Our target was the bacterial DNA-binding protein HU-beta: MNKTDLAQSLAKKFELPVSKSNEVINHILELMTKALVKNDTIQLVGFGSFSVKKRKPREGRNPRSGEIIKIPARKAIGFSVGKALKDAINKK

We began with this 76-residue minibinder: GNHDEDSDEEVQAIIRLLIQLQALLLRKLKDAGFSLEELAATFANFIASLRKAFGDKFTAENQREFDEKFERVVNQ

Folding the sequences together gives this model.
Amino acid sequence: MNKTDLAQSLAKKFELPVSKSNEVINHILELMTKALVKNDTIQLVGFGSFSVKKRKPREGRNPRSGEIIKIPARKAIGFSVGKALKDAINKK
Amino acid sequence: GNHDEDSDEEVQAIIRLLIQLQALLLRKLKDAGFSLEELAATFANFIASLRKAFGDKFTAENQREFDEKFERVVNQ
Repeated sequence: MNKTDLAQSLAKKFELPVSKSNEVINHILELMTKALVKNDTIQLVGFGSFSVKKRKPREGRNPRSGEIIKIPARKAIGFSVGKALKDAINKK
Repeated sequence: GNHDEDSDEEVQAIIRLLIQLQALLLRKLKDAGFSLEELAATFANFIASLRKAFGDKFTAENQREFDEKFERVVNQ
């Protein structure tokens, strides 16, 4: 499933033009981004959560190019899989 | 595997959906001014979370797909 599939599914379910459905998806992502920039947590019950984490400086690696990237003491976003999603995957 | 393919296919669909959503979020974070270093750290966190949640069901192919999406985010 890709972004286009999401937009088409949303458009069909809510009887929207596909372009409007893309706008909805983009707006949700923008709201999530604004929240994370403000160090807020995004809780999506049944799915998971996004949170802001601060990290000490370290080295990372671009996985495709192999380039070493210095990671300063700045924020990063973490994701945690929700219980319902984890249970579904583990066949509980 | 060829045993319970329906269950494995549903798990893979969920993992690929998470990869797609997280890649879209990474792009929005880049547009909001996250540095390459912040994006790389976030990407590493996302990978670690998927591996912790899904174990061996998070495959090398899943890793490759997410790597390619991340490269597009940082290069485009």

The site combined a hydrophobic surface, including the target's Leu29, Phe47, Phe50, Phe79 and Ile89, with a strand offering backbone hydrogen bonds at Ile77 and Phe79. The binder's first helix covered much of that surface, and its second followed the strand. Every structure and binding outcome here came from prediction rather than measurement.

Each variant was made from the best design so far, which I'll call the parent. We start with Q20L, in the first helix, where glutamine only grazed the target's Asn2 and Lys3. Following Q20L, the complex showed greatly improved predicted binding, and this variant became the parent. Leucine lay against the target's Met1, Asn2, Lys3 and Leu6, probably covering nonpolar surface that suited an amide poorly.

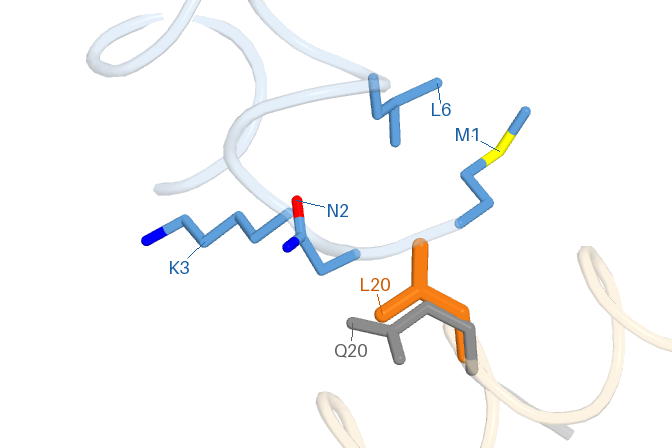
Here is Q20L, with the old side chain gray, the new one orange, and the target's Met1, Asn2, Lys3 and Leu6 blue. Dashes in these pictures mark polar contacts in a single prediction; the description keeps to bonds found in a majority of the models.

A41D, in the second helix, replaced an alanine that just reached the target's Ala76. Basically, A41D pushed predicted binding upward, and it was kept. Aspartate formed a salt bridge with the target's Arg74, suggesting that negative charge suited this basic patch.

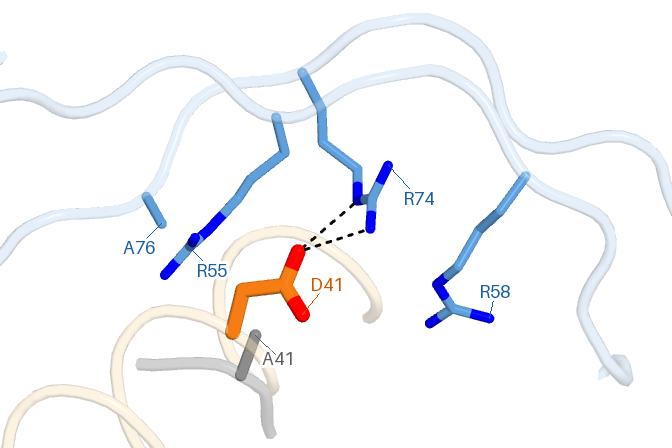
A41D is shown with the target's Arg55, Arg58, Arg74 and Ala76.

E38D shortened a nearby glutamate that rested on the target's Arg74 and Lys75 and hydrogen-bonded to the Lys75 backbone. After E38D, the binder was predicted to bind about as before, so the parent stayed. Aspartate gave up the hydrogen bond but formed a salt bridge with Arg74, perhaps an even trade.

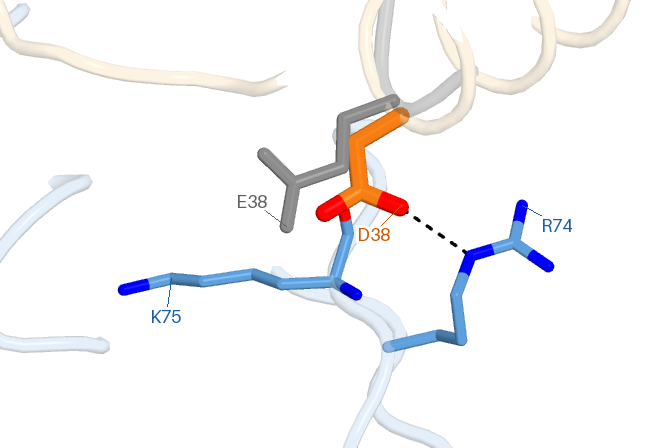
E38D appears beside the target's Arg74 and Lys75.

L21Y changed a first-helix leucine in light contact with the target's Leu6, Leu29 and Phe47. The mutation was predicted to disfavor complex formation and was dropped. Tyrosine kept only a glancing contact with Leu29. Its larger, polar-tipped ring may have fitted this hydrophobic spot badly.

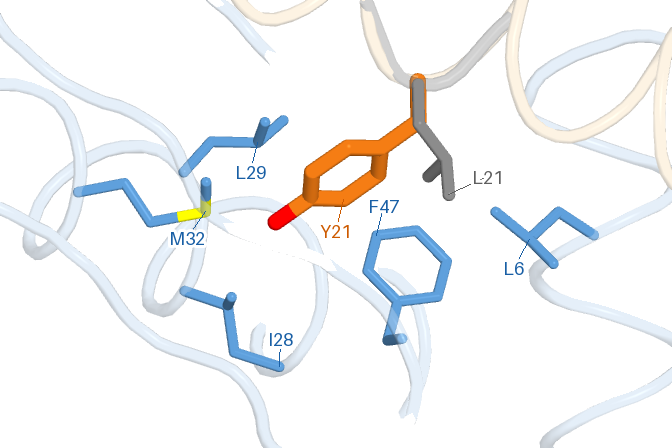
L21Y is shown among the target's Leu6, Ile28, Leu29, Met32 and Phe47.

Next door, Q22L replaced a glutamine that brushed the target's Phe50 and Phe79. Following Q22L, the complex showed much stronger computed binding, giving us a new parent. Leucine settled against both rings, which plausibly made better partners for a hydrocarbon than for an amide. Other contacts shifted too, with the binder's Leu18 leaving Phe79.

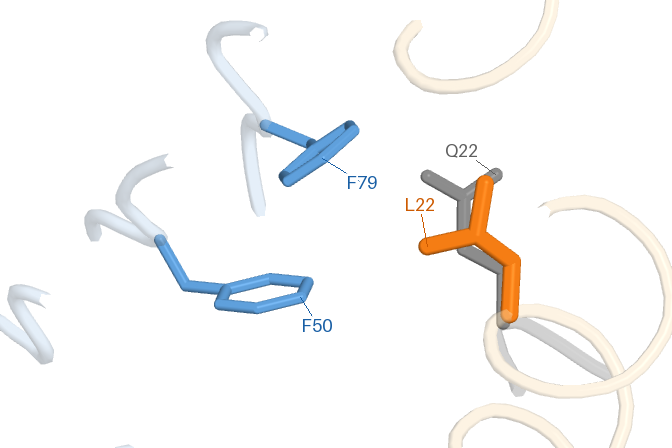
Here is Q22L with the target's Phe50 and Phe79.

D41E lengthened the binder's Asp41, which by now formed salt bridges with the target's Arg55 and Arg74. Basically, predicted binding hardly moved, and aspartate stayed. Glutamate kept the Arg55 bridge and leaned on the target's Arg55 and Ala76. Apparently either acid could serve this patch.

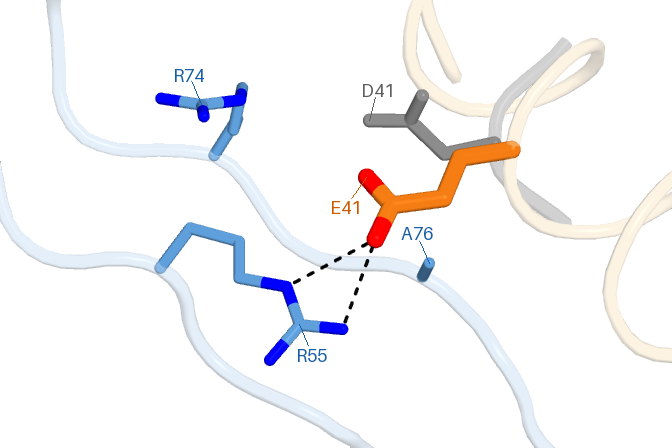
D41E appears with the target's Arg55, Arg74 and Ala76.

E37D, E38Q and S49H came together in the second helix. The binder's Glu37 had touched the target's Arg74, Glu38 had held Arg74 and Lys75, and Ser49 had hydrogen-bonded to the Phe79 backbone. After these mutations, the binder was expected to bind far more loosely, and none was kept. Both replacements for glutamate packed less against the target, while histidine kept the hydrogen bond and reached the target's Ser80. Lost packing, lost charge or histidine's bulk could each have contributed.

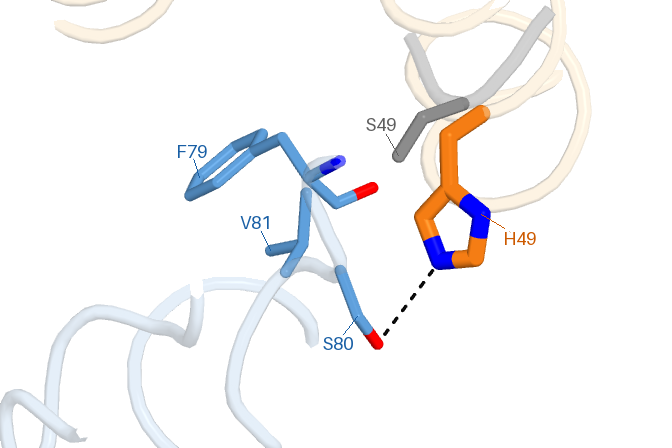
S49H is shown with the target's Phe79, Ser80 and Val81.

S49G removed that same serine's side chain from beside the target's Phe79. In the prediction, S49G disfavored complex formation, so serine remained. Glycine lost the hydrogen bond and only skimmed the target's Phe79 and Val81, and the binder's Ala53 and Phe54 lost contacts too. The missing bond probably mattered, as might glycine's tendency to loosen a helix.

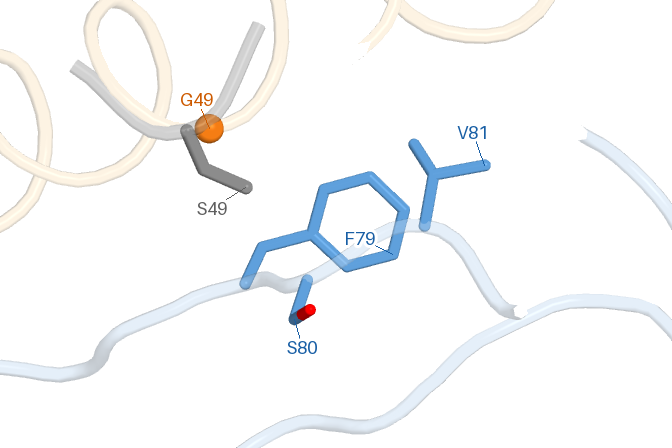
Here is S49G beside the target's Phe79, Ser80 and Val81.

K28R exchanged a first-helix lysine lying against the target's Leu29 and Thr33. Following K28R, the complex showed essentially unchanged predicted binding, and the parent stood. Arginine touched the same residues, presumably because both side chains offer a similar hydrocarbon stem.

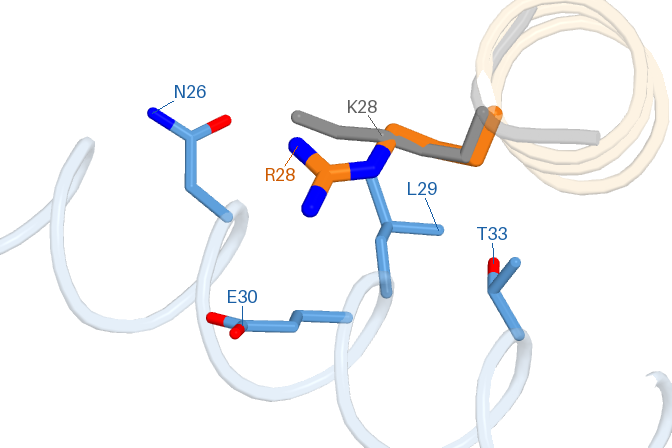
K28R appears with the target's Asn26, Leu29, Glu30 and Thr33.

Another variant combined L17Y, L25V and K57D. In the first helix, Leu17 had grazed the target's Met1, and Leu25 had nestled against its Met32, Leu36 and Phe50. Lys57, in a binder loop, had touched the target's Ile89. Together, the mutations pushed computed binding sharply downward and were discarded. Tyrosine lay against Met1, but valine reached only Phe50, and aspartate made no lasting contact. Valine may have underfilled the hydrophobic patch, though no variant tested it alone.

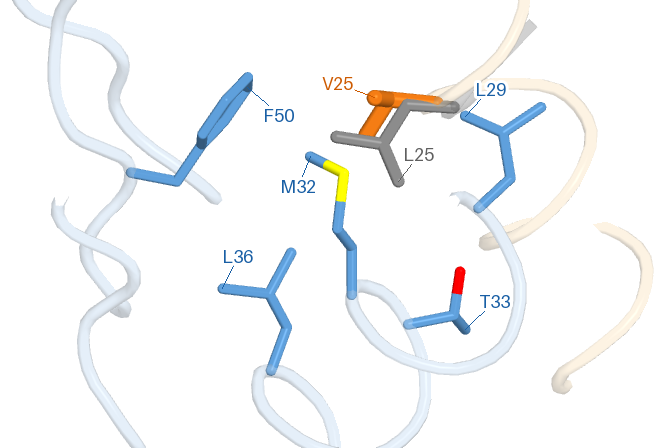
L25V is shown among the target's Leu29, Met32, Thr33, Leu36 and Phe50.

S7R, L18T and K28R all fell in the first helix. Ser7 had brushed the target's Lys92, Leu18 had rested on its Phe47 and Leu85, and Lys28 on its Leu29 and Thr33. After these mutations, the binder was predicted to bind tighter, and all three entered the parent. Arg7 scarcely reached the target's Lys91, and Thr18 kept only Phe47. Arg28 added a hydrogen bond to the target's Asn26, despite approaching its similarly charged Lys3. Meanwhile, the binder's Leu50 and Phe54 picked up the target's Phe79 and Leu85, respectively. The interface may have resettled, but I can't credit any one mutation, and K28R alone had made little difference.

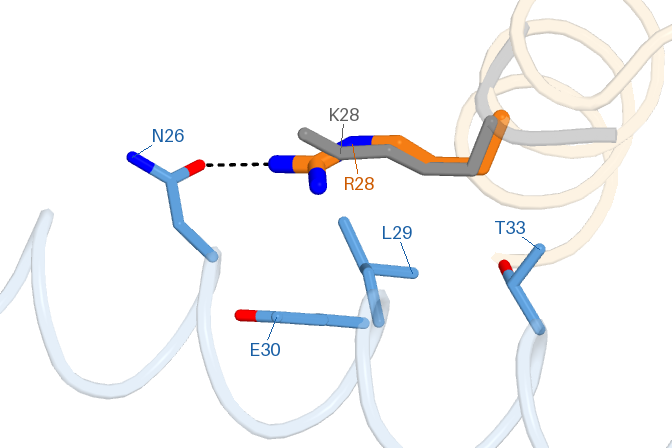
Here is K28R in this variant, with the target's Asn26, Leu29, Glu30 and Thr33.

Then came L20S, L24I and E38D. The binder's Leu20 had covered the target's Met1 and Asn2, Leu24 had met Lys3 and Leu29, and Glu38 had held Arg74 and Lys75. The combination was predicted to disfavor complex formation and was set aside. Serine traded leucine's packing for a hydrogen bond to the Met1 backbone, isoleucine kept the same partners, and aspartate added a salt bridge to Arg74. Given the earlier results at positions 20 and 38, I suspect L20S, although the binder's Leu25 also lost the target's Met32.

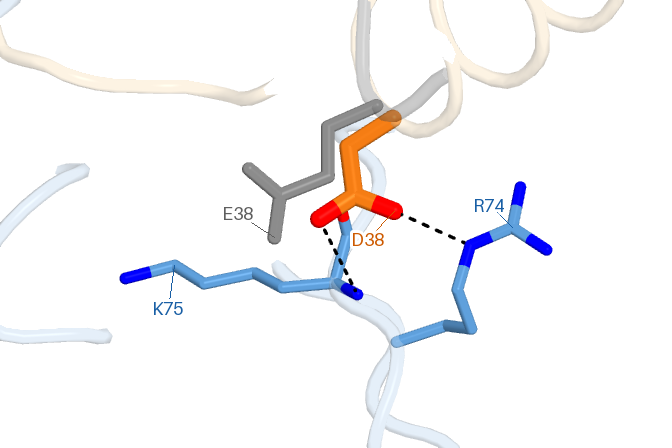
E38D is shown in this variant beside the target's Arg74 and Lys75.

L22M, S49A and F54L spanned both helices. Leu22 had contacted the target's Phe50 and Phe79, Ser49 had bonded to its Phe79 backbone, and Phe54 had covered its Val81, Leu85 and Ile89. Following these mutations, the complex showed impaired predicted binding, and the parent stayed. Methionine kept only Phe79, alanine lost the hydrogen bond, and leucine kept only Ile89. Any of those losses could have mattered.

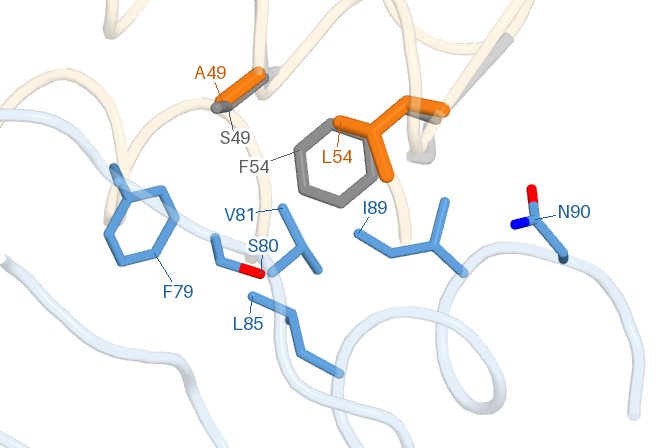
F54L and S49A appear with the target's Phe79, Val81, Leu85 and Ile89.

L50V shortened a second-helix leucine resting on the target's Phe79. Basically, L50V pushed predicted binding neither way, and it was not kept. Valine still reached Phe79, so the extra length seemed dispensable.

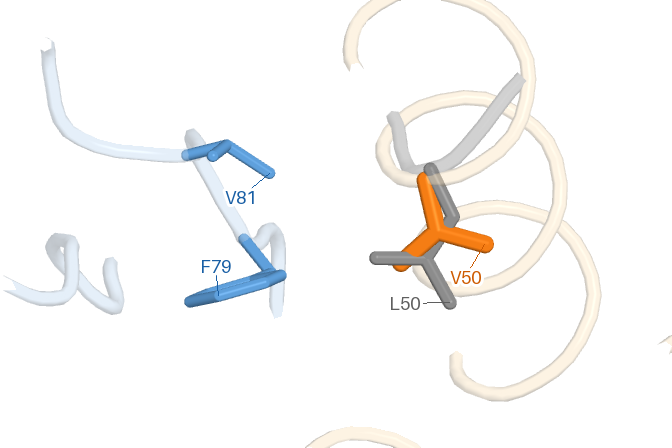
Here is L50V with the target's Phe79 and Val81.

V11I enlarged a first-helix valine lying against the target's Ile89. After V11I, the binder was expected to bind much as before, and valine stayed. Isoleucine touched the same residue, its extra carbon apparently finding nothing new to cover.

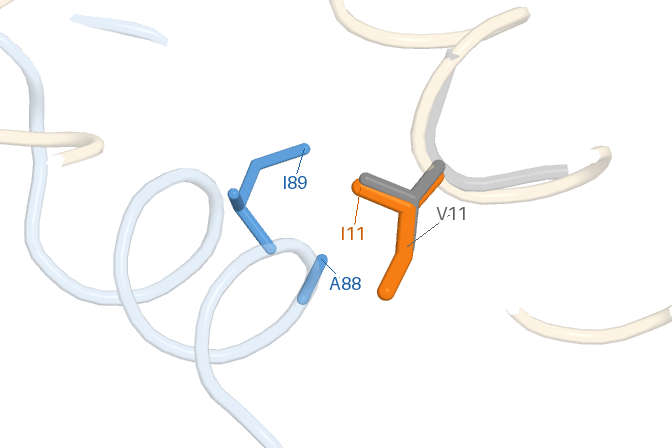
V11I is shown beside the target's Ala88 and Ile89.

T42Y replaced a second-helix threonine that sat against the target's Ile77 and hydrogen-bonded to its backbone. T42Y was predicted to strongly disfavor complex formation and was dropped. Tyrosine spread over the target's Lys75, Ala76 and Ile77, bonding to the Lys75 backbone instead, while the binder's Glu38 and Asn45 lost their own hydrogen bonds to that strand. The bulky ring probably disturbed the close fit between helix and strand.

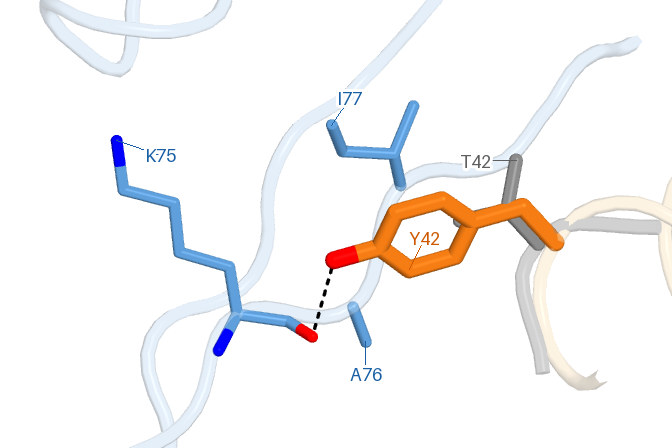
T42Y appears with the target's Lys75, Ala76 and Ile77.

The best design overall, predicted to bind far better than the start, carried S7R, L18T, Q20L, Q22L, K28R and A41D: GNHDEDRDEEVQAIIRLTILLLALLLRRLKDAGFSLEELADTFANFIASLRKAFGDKFTAENQREFDEKFERVVNQ

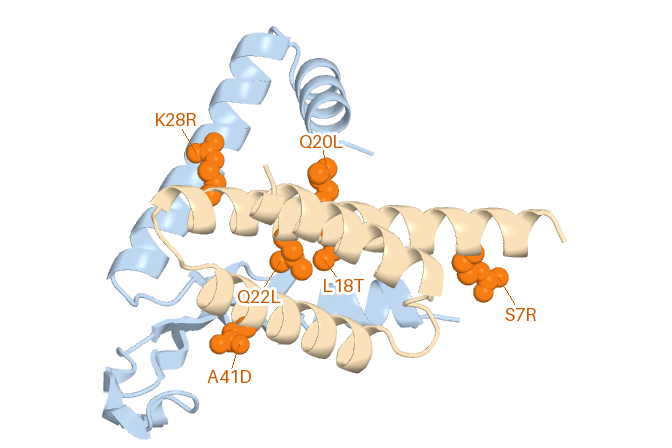
Here is the whole final complex, with the target pale blue, the binder pale orange, and side chains that differ from the start as orange spheres.

So what did this target want from a binder? On the first helix, the predictions favored leucine at position 20, against the target's amino terminus, and at 22, against its Phe50 and Phe79. The binder's Leu25, Phe46 and Phe54 extended that hydrophobic face, though none was tested alone. On the second helix, they favored an acid at 41 facing the target's arginines, with either acid serving at 38. Compact polar residues, the binder's Thr42, Asn45 and Ser49, supplied hydrogen bonds to the target's strand.

Conservative swaps at binder positions 11, 28 and 50 made little difference on their own. The predictions argued against tyrosine at 21 or 42, glycine at 49 and, less certainly, smaller side chains at 20, 25 and 54.